The target is an HTH LytTR-type domain-containing protein from Chitinophaga.

Target sequence: MKIFFEESEAVAASKIKELISAINPGVEVVKITLQDRIPVQRYLVRKGTRLFPVSVNDIAYFYVKDRFSCIRTIDGTEHIIGKSLDDIELEVDSTVFFRANRQFIVNYSSIRQVHACFNGKLKVWLSPGIAEDVIVSRLKAAEFRKWLGE

Starting binder sequence: LEPLILYILYLAMQIKDENVDLRIRVDKNGKYLDILLSNKKTGNSASIRIDVADEDAFEMIKDFFDEFKSQ

A model of the two together, with the target as the first chain:
Amino acid sequence: MKIFFEESEAVAASKIKELISAINPGVEVVKITLQDRIPVQRYLVRKGTRLFPVSVNDIAYFYVKDRFSCIRTIDGTEHIIGKSLDDIELEVDSTVFFRANRQFIVNYSSIRQVHACFNGKLKVWLSPGIAEDVIVSRLKAAEFRKWLGE
Amino acid sequence: LEPLILYILYLAMQIKDENVDLRIRVDKNGKYLDILLSNKKTGNSASIRIDVADEDAFEMIKDFFDEFKSQ
Repeated sequence: MKIFFEESEAVAASKIKELISAINPGVEVVKITLQDRIPVQRYLVRKGTRLFPVSVNDIAYFYVKDRFSCIRTIDGTEHIIGKSLDDIELEVDSTVFFRANRQFIVNYSSIRQVHACFNGKLKVWLSPGIAEDVIVSRLKAAEFRKWLGE
Repeated sequence: LEPLILYILYLAMQIKDENVDLRIRVDKNGKYLDILLSNKKTGNSASIRIDVADEDAFEMIKDFFDEFKSQ
């Protein structure tokens, strides 16, 4: 077993690294890279007193609601995950999920329509539906079209 | 935070599978603890975020490891 401890900016983290090294000297400080990581298969979320596994195969999209990151499942259920979309983006399969903007990471299978909007932006319709407009910026539109045409 | 990390390492050492990797991340304020387990051979992989101040944090960590091993 390899144990990876990710780099942290907090002073408390350096003491934790010391404790980990004392117990298991094989521990490495690692920055996550997109090339060599295994995509997360499921997220465990708290539901009352129990953990509830949410398979990424059941996730239609991740989104931000009132400062919280949320999962929308294909059946329409919402789960608060608490983890930032920046972190989630690094963990999920990028051939399946795309970071559409700061507020959305979308599953390829959940995209119903994509329409061109003003100034080269794209509007995305998702299933299950959401009230907020999902807009891909002009700068990211070419990357999004390439990801879609696979 | 230190007792939670020691507990995670204790549980991880009980996993007798060389294909299993553990990743631990602590946010900059020490408020949250992310645990990722992955099996490189089977593709079994799971993630959880633990609130360090949650009175159920130890139980949640145990349940997370049990769920991973059950897959």

Every structure and binding outcome here comes from computation, not from measurement.

The first trial is L36I, and the predicted binding is far weaker than that of the starting design, our first incumbent. L36, on the binder's second strand, rests against target E91, whereas the variant has no reliable placement on the target. Isoleucine branches closer to the backbone, so shape may matter here even when size and hydrophobicity are preserved.

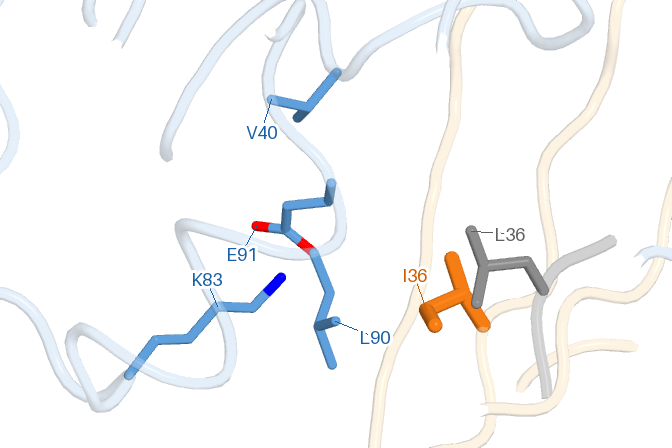
L36I near target V40, K83, L90 and E91, with the old side chain gray, the new one orange and target residues blue. Throughout, dashed lines are the polar contacts of just the one model drawn; the text counts only contacts that most of the models share.

Modeled next are E2L, A46P and E67L, which together appear to impair binding severely. In the incumbent, binder E2 touches target L19, A46 touches target R42, and E67 forms a salt bridge with that arginine. The variant's position is uncertain. Losing the charge pair could hurt, as could putting proline, which lacks a backbone NH, into the third strand.

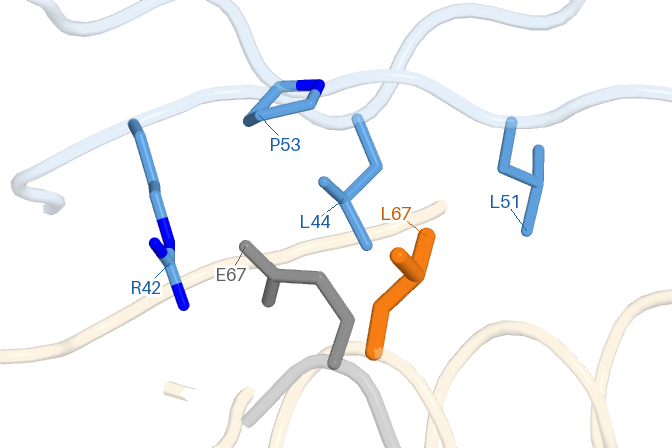
E67L with target R42, L44, L51 and P53.

With D27L and S47Y, the binder is expected to associate far less readily, and no dependable complex emerges. Binder D27 only grazes target S8, but S47 is central: its backbone pairs with target R42 and L44, and it hydrogen-bonds to target K83. Tyrosine may be too large there, although the swaps are not tested separately.

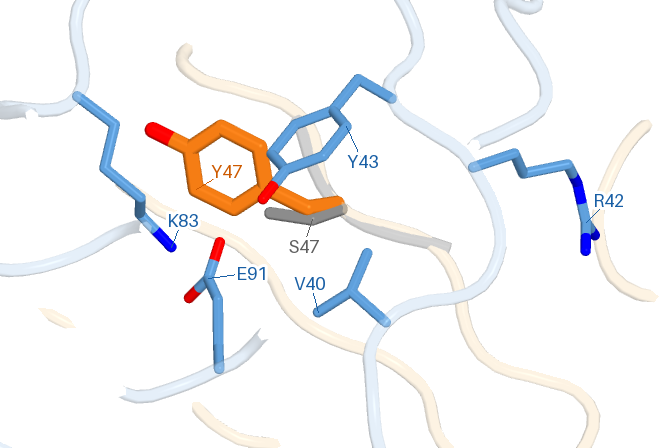
S47Y among target V40, R42, Y43, K83 and E91.

The L1N, E67D variant is predicted to bind much worse, with no trustworthy pose. Binder L1 has no steady contact to lose, while E67, on the second helix, lies against target R42 and L44. Aspartate keeps the charge but may fall short of the arginine. An effect of L1N cannot be excluded.

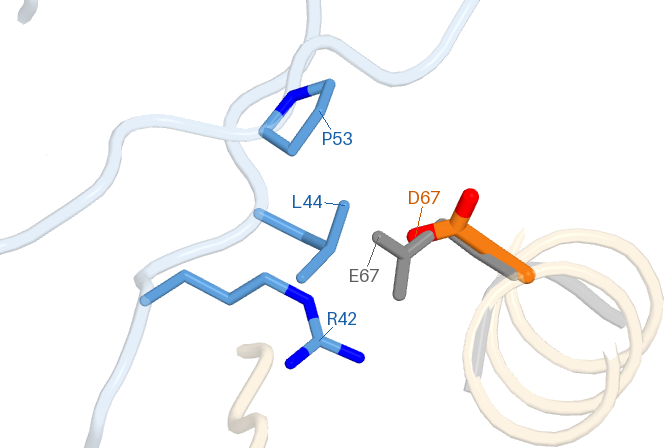
E67D, overlaid on the earlier pose, beside target R42, L44 and P53.

For D56E, the prediction is a large loss of binding. D56 sits in a binder loop and forms a salt bridge with target R46. Glutamate offers the same charge on a longer arm, yet the variant cannot be placed with confidence. Perhaps the loop needs aspartate's particular geometry.

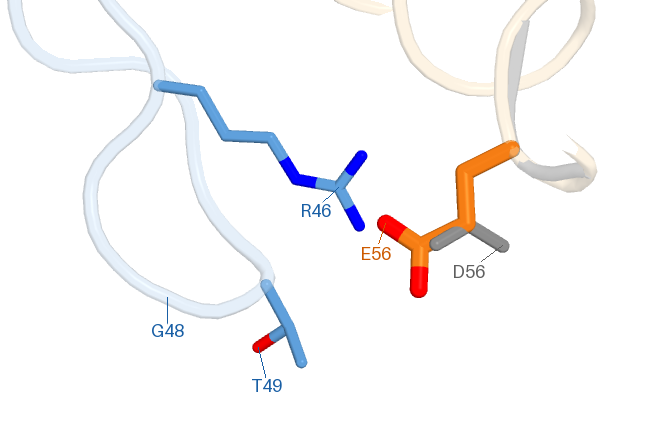
D56E, overlaid on the earlier pose, near target R46, G48 and T49.

The next trial models E67K, which appears to damage binding badly and leaves the docking unresolved. This lone swap replaces the binder's salt-bridge partner for target R42 with a positive charge. Repulsion is a plausible cause, and both earlier losses involving this position also fit a preference for glutamate.

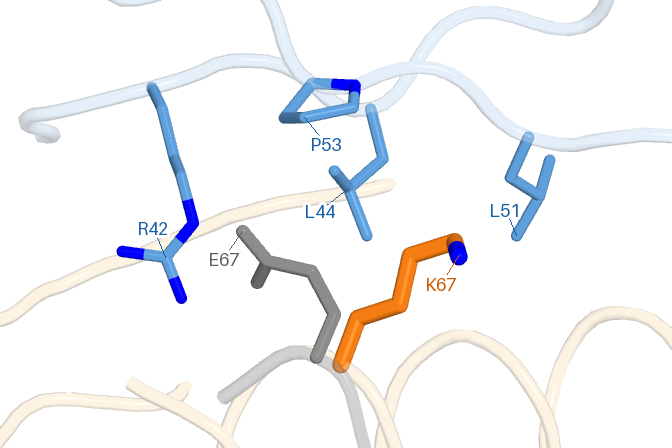
E67K facing target R42, L44, L51 and P53.

Carrying N44I, the binder is predicted to associate much less readily. N44, on its third strand, hydrogen-bonds to target R42, and isoleucine's side chain cannot do the same. The variant has no credible pose to inspect, but the result suggests that this spot wants a polar group.

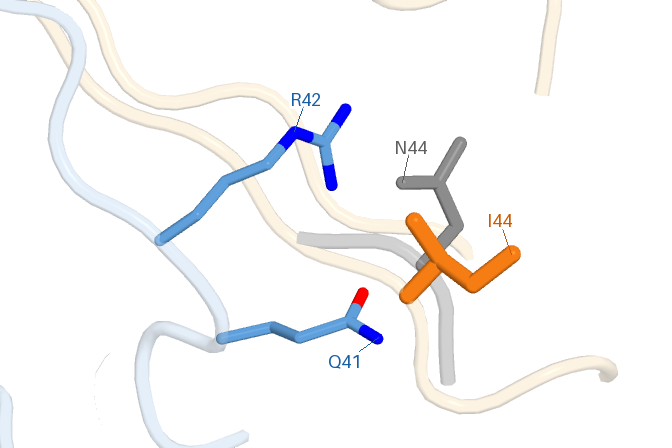
N44I, overlaid on the earlier pose, next to target Q41 and R42.

The E2I, R49K variant is expected to bind far worse, and its arrangement on the target is uncertain. Binder E2 lies against target L19, while R49 hydrogen-bonds to the backbone of target G82 and touches target K83. Lysine may not reproduce that bond, but the helix swap could equally be responsible.

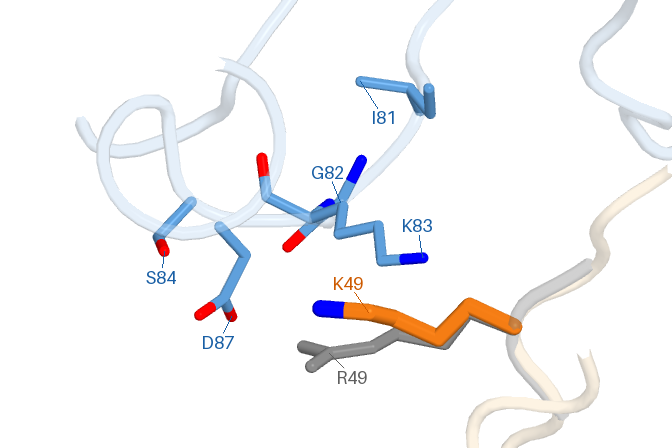
R49K, overlaid on the earlier pose, near target G82, K83 and D87.

For S45A, predicted binding improves. Binder S45, on the third strand, hydrogen-bonds to the backbone of target P39 and Q41. Alanine gives up the hydroxyl, keeps the backbone pairing with target Q41 and R42, and packs against target V40. Elsewhere, binder R23 gains a salt bridge with target E6. A small nonpolar group probably suits this partly hydrophobic spot, since burying a hydroxyl means stripping away its water. The variant becomes the incumbent.

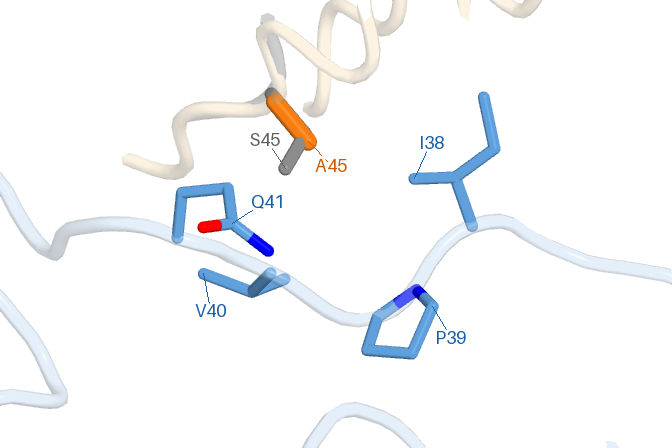
S45A beside target I38, P39, V40 and Q41.

Modeled together, R23K and F64V appear to weaken binding greatly, with no reliable complex. Binder R23 rests on target F4 and pairs with target E6, while F64 covers target L44. Valine would offer that leucine much less surface, and lysine lacks arginine's flat end group. Either change could matter.

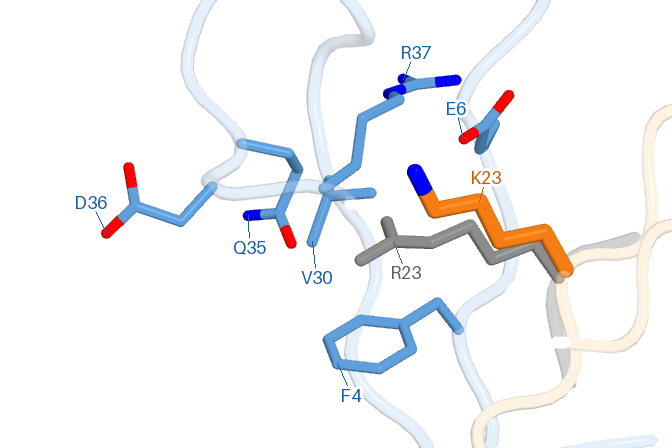
R23K, overlaid on the earlier pose, near target F4, E6, Q35 and R37.

With R23Y and R49S, the binder is expected to associate more readily than the incumbent. On its first strand, Y23 gives up the salt bridge to target E6 but packs against target F4, I32 and R37. It also removes a positive charge near R37, which lysine would have kept. Binder S49 still hydrogen-bonds to the backbone of target G82, and binder Y32 now touches that glycine. Better packing and less repulsion may explain the gain, though neither swap can claim it alone. Both carry forward.

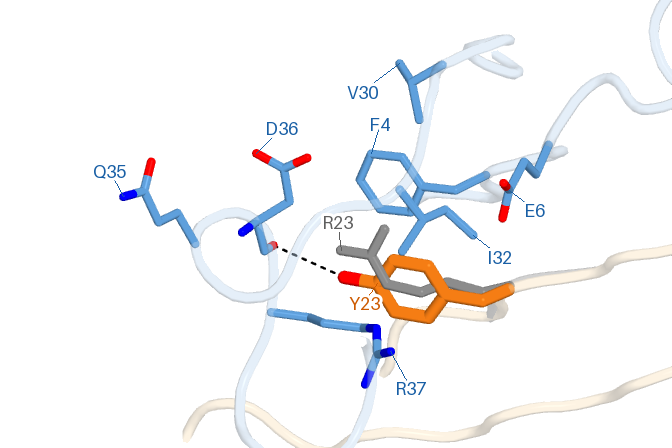
R23Y among target F4, E6, I32 and R37.

The P3E, L6A variant is predicted to bind about as well as the incumbent, which stays. Both swaps lie in the binder's first helix. Position 3 has no steady contact either way, and A6 still touches target L19. Binder L1 and E2 lose contact with target I16 and L19, respectively, suggesting that this end of the helix has some latitude.

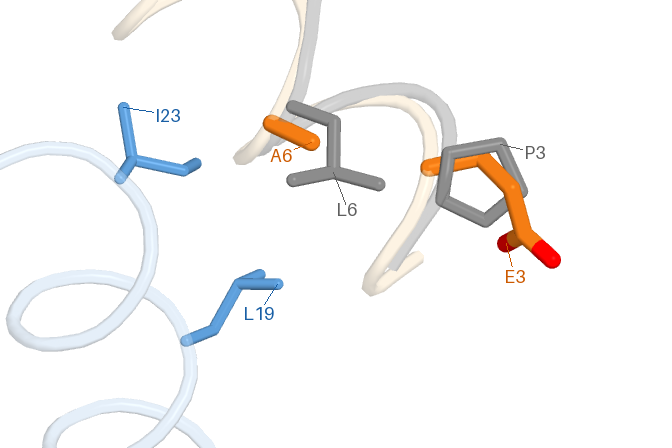
L6A and P3E, with target L19 and I23.

For L9V, D21V and N39M, predicted binding drops sharply and the pose becomes unreliable. Binder L9 packs against target I3 and I20, D21 hydrogen-bonds to the backbone of target K2, and N39 merely brushes target I38. Valine would shorten the hydrophobic reach at 9 and remove the polar side chain at 21, but the individual costs are unknown.

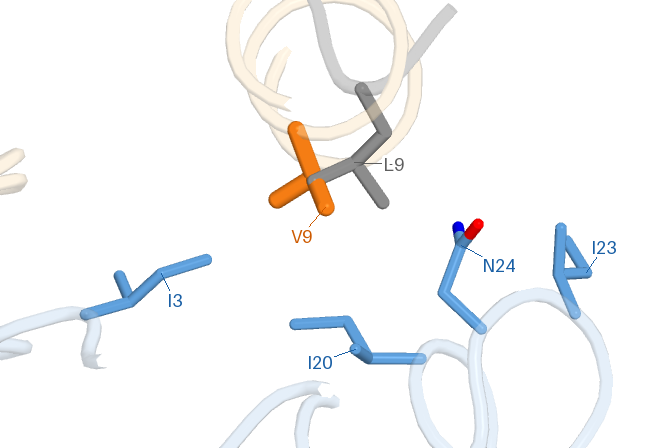
L9V facing target I3, I20, I23 and N24.

What is modeled in this case is L1F with A46W, and it appears to impair binding greatly. Binder F1 adds target V11 to its contact with I16, and W46 reaches target L44 as well as R42. However, binder N44 and Q71 lose their contacts with target R42, and binder S38 leaves target I38. The bulky tryptophan may be displacing its neighbors, although L1F could contribute.

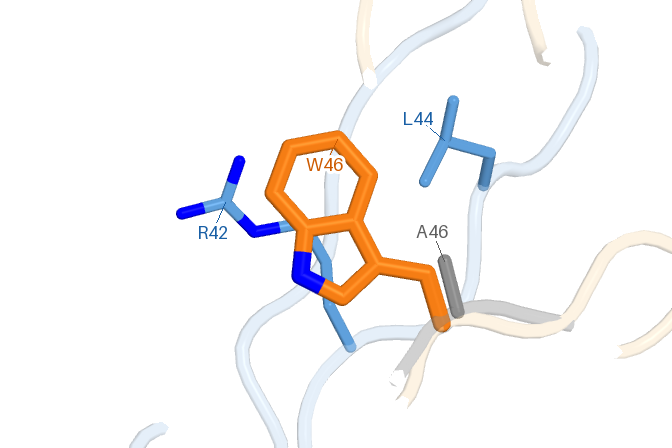
A46W against target R42 and L44.

Bearing I24Q and E67I, the binder is predicted to associate far less readily. Q24 keeps the first strand's backbone bonds with target F4 and E6 but loses isoleucine's packing on target F5. Binder I67 touches target L44 and L51 but forfeits the salt bridge to target R42. Each swap plausibly mismatches its surroundings, one putting a polar group by an aromatic ring and the other taking an acid from an arginine.

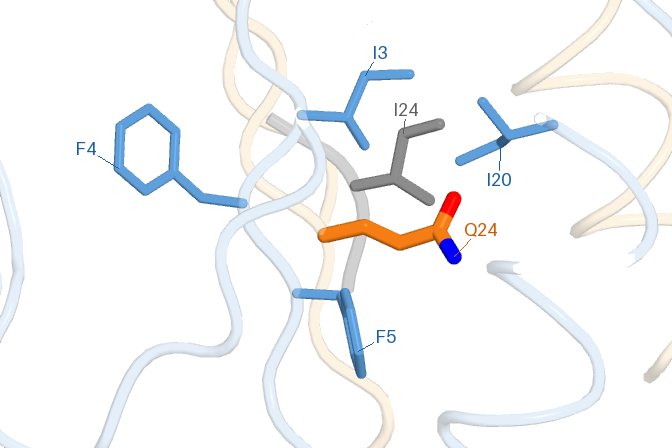
I24Q near target I3, F4, F5 and I20.

The M60F variant is expected to bind about equally well, so the incumbent stands. On the binder's second helix, phenylalanine keeps methionine's contacts with target R46 and L51 and adds target T49. Meanwhile, binder D56 stops packing on target R46, and binder L1 leaves target I16. The gains and losses may cancel.

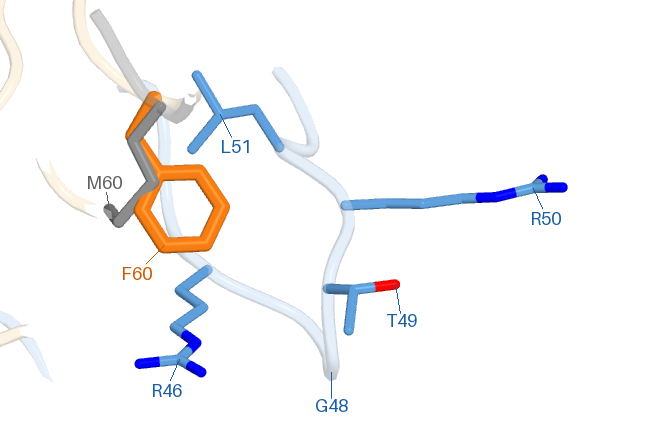
M60F beside target R46, T49 and L51.

For I5L, D34N and I48V, the prediction is stronger binding. In the binder's first helix, position 5 shifts from target I16 and I20 to L19. Binder N34 still touches target K83 but no longer places a negative charge near target D87, and V48 keeps the packing on target L44 and L51. Binder S47 also gains a hydrogen bond to target E91, and M13 reaches target V27. Relief of repulsion is an appealing explanation, but no swap is isolated. All three enter the incumbent.

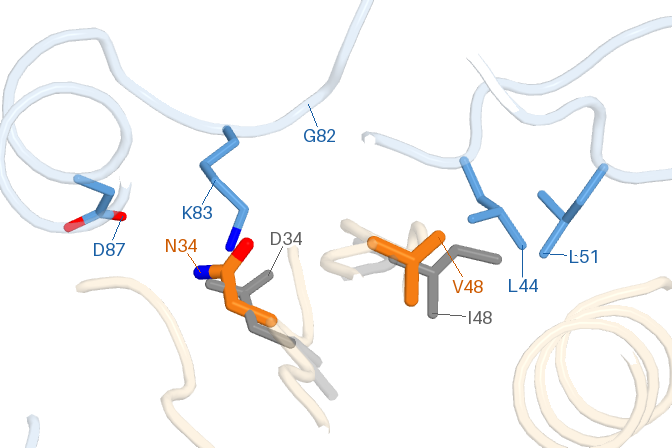
I48V and D34N, with target L44, L51, K83 and D87.

Modeled alone, A46L appears to reduce binding substantially. Like tryptophan before it, leucine reaches target L44 in addition to R42, while binder D56 and M60 lose contact with target T49. The contacts do not fully explain so large a drop. Still, the losses with both bulky residues suggest little spare room here, and proline may have posed a separate backbone problem.

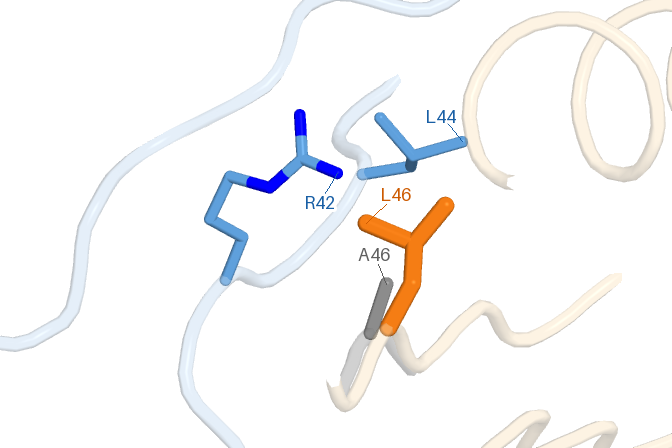
A46L against target R42 and L44.

With M60F on the updated incumbent, the binder is predicted to associate about as readily. The ring adds target R50 to methionine's contacts with R46, T49 and L51. Elsewhere, binder I24 loses its packing on target F5, and binder S47 its hydrogen bond to target E91. Position 60 seems to accept either hydrophobic side chain, and the swap is not kept.

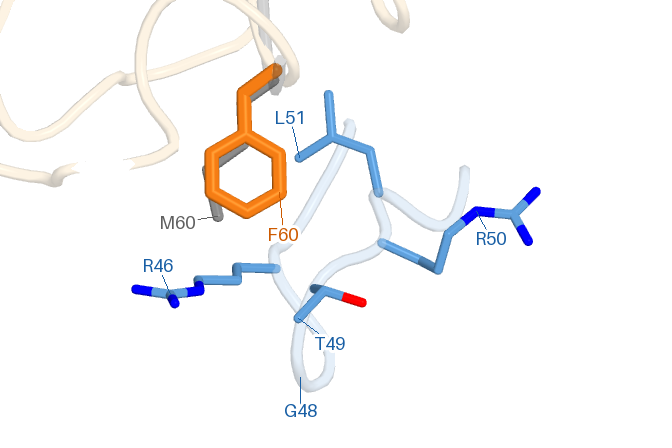
M60F near target R46, T49, R50 and L51.

The best design overall carries I5L, R23Y, D34N, S45A, I48V and R49S. It is predicted to bind far better than the start, with a confidently modeled interface.

Final binder sequence: LEPLLLYILYLAMQIKDENVDLYIRVDKNGKYLNILLSNKKTGNAASVSIDVADEDAFEMIKDFFDEFKSQ

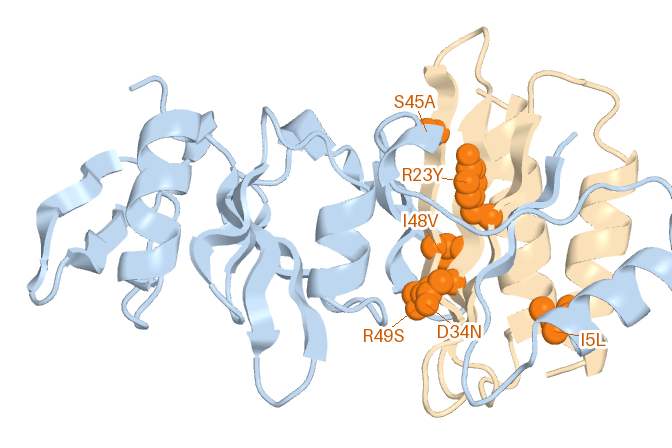
The final complex, with the target pale blue, the binder pale orange and side chains that differ from the start as orange spheres.

The predictions favor a binder that pairs its backbone with two stretches of this target: binder L22 and I24 with target K2 to E6, and binder A45 and S47 with target Q41 to L44. Along the latter, small side chains do well, with alanine at 45 and 46 and serine at 47, while N44 supplies a hydrogen bond to target R42.

Hydrophobic residues surround these pairings. Binder L5 and L9 meet the target helix around L19, Y23 and I24 cover target F4 and F5, and V48, M60 and F64 cover target L44 and L51. Position 36 prefers leucine to isoleucine, whereas 60 accepts methionine or phenylalanine.

The favored designs keep E67 opposite target R42 and D56 opposite target R46. They also have neutral residues at 23 and 34, near target R37 and D87, and serine at 49 by target G82, though that evidence comes from combined swaps. The predictions argue against bulk at 46, a positive charge at 67 and a nonpolar side chain at 44, and they warn that even a conservative swap, such as D56E, can be costly.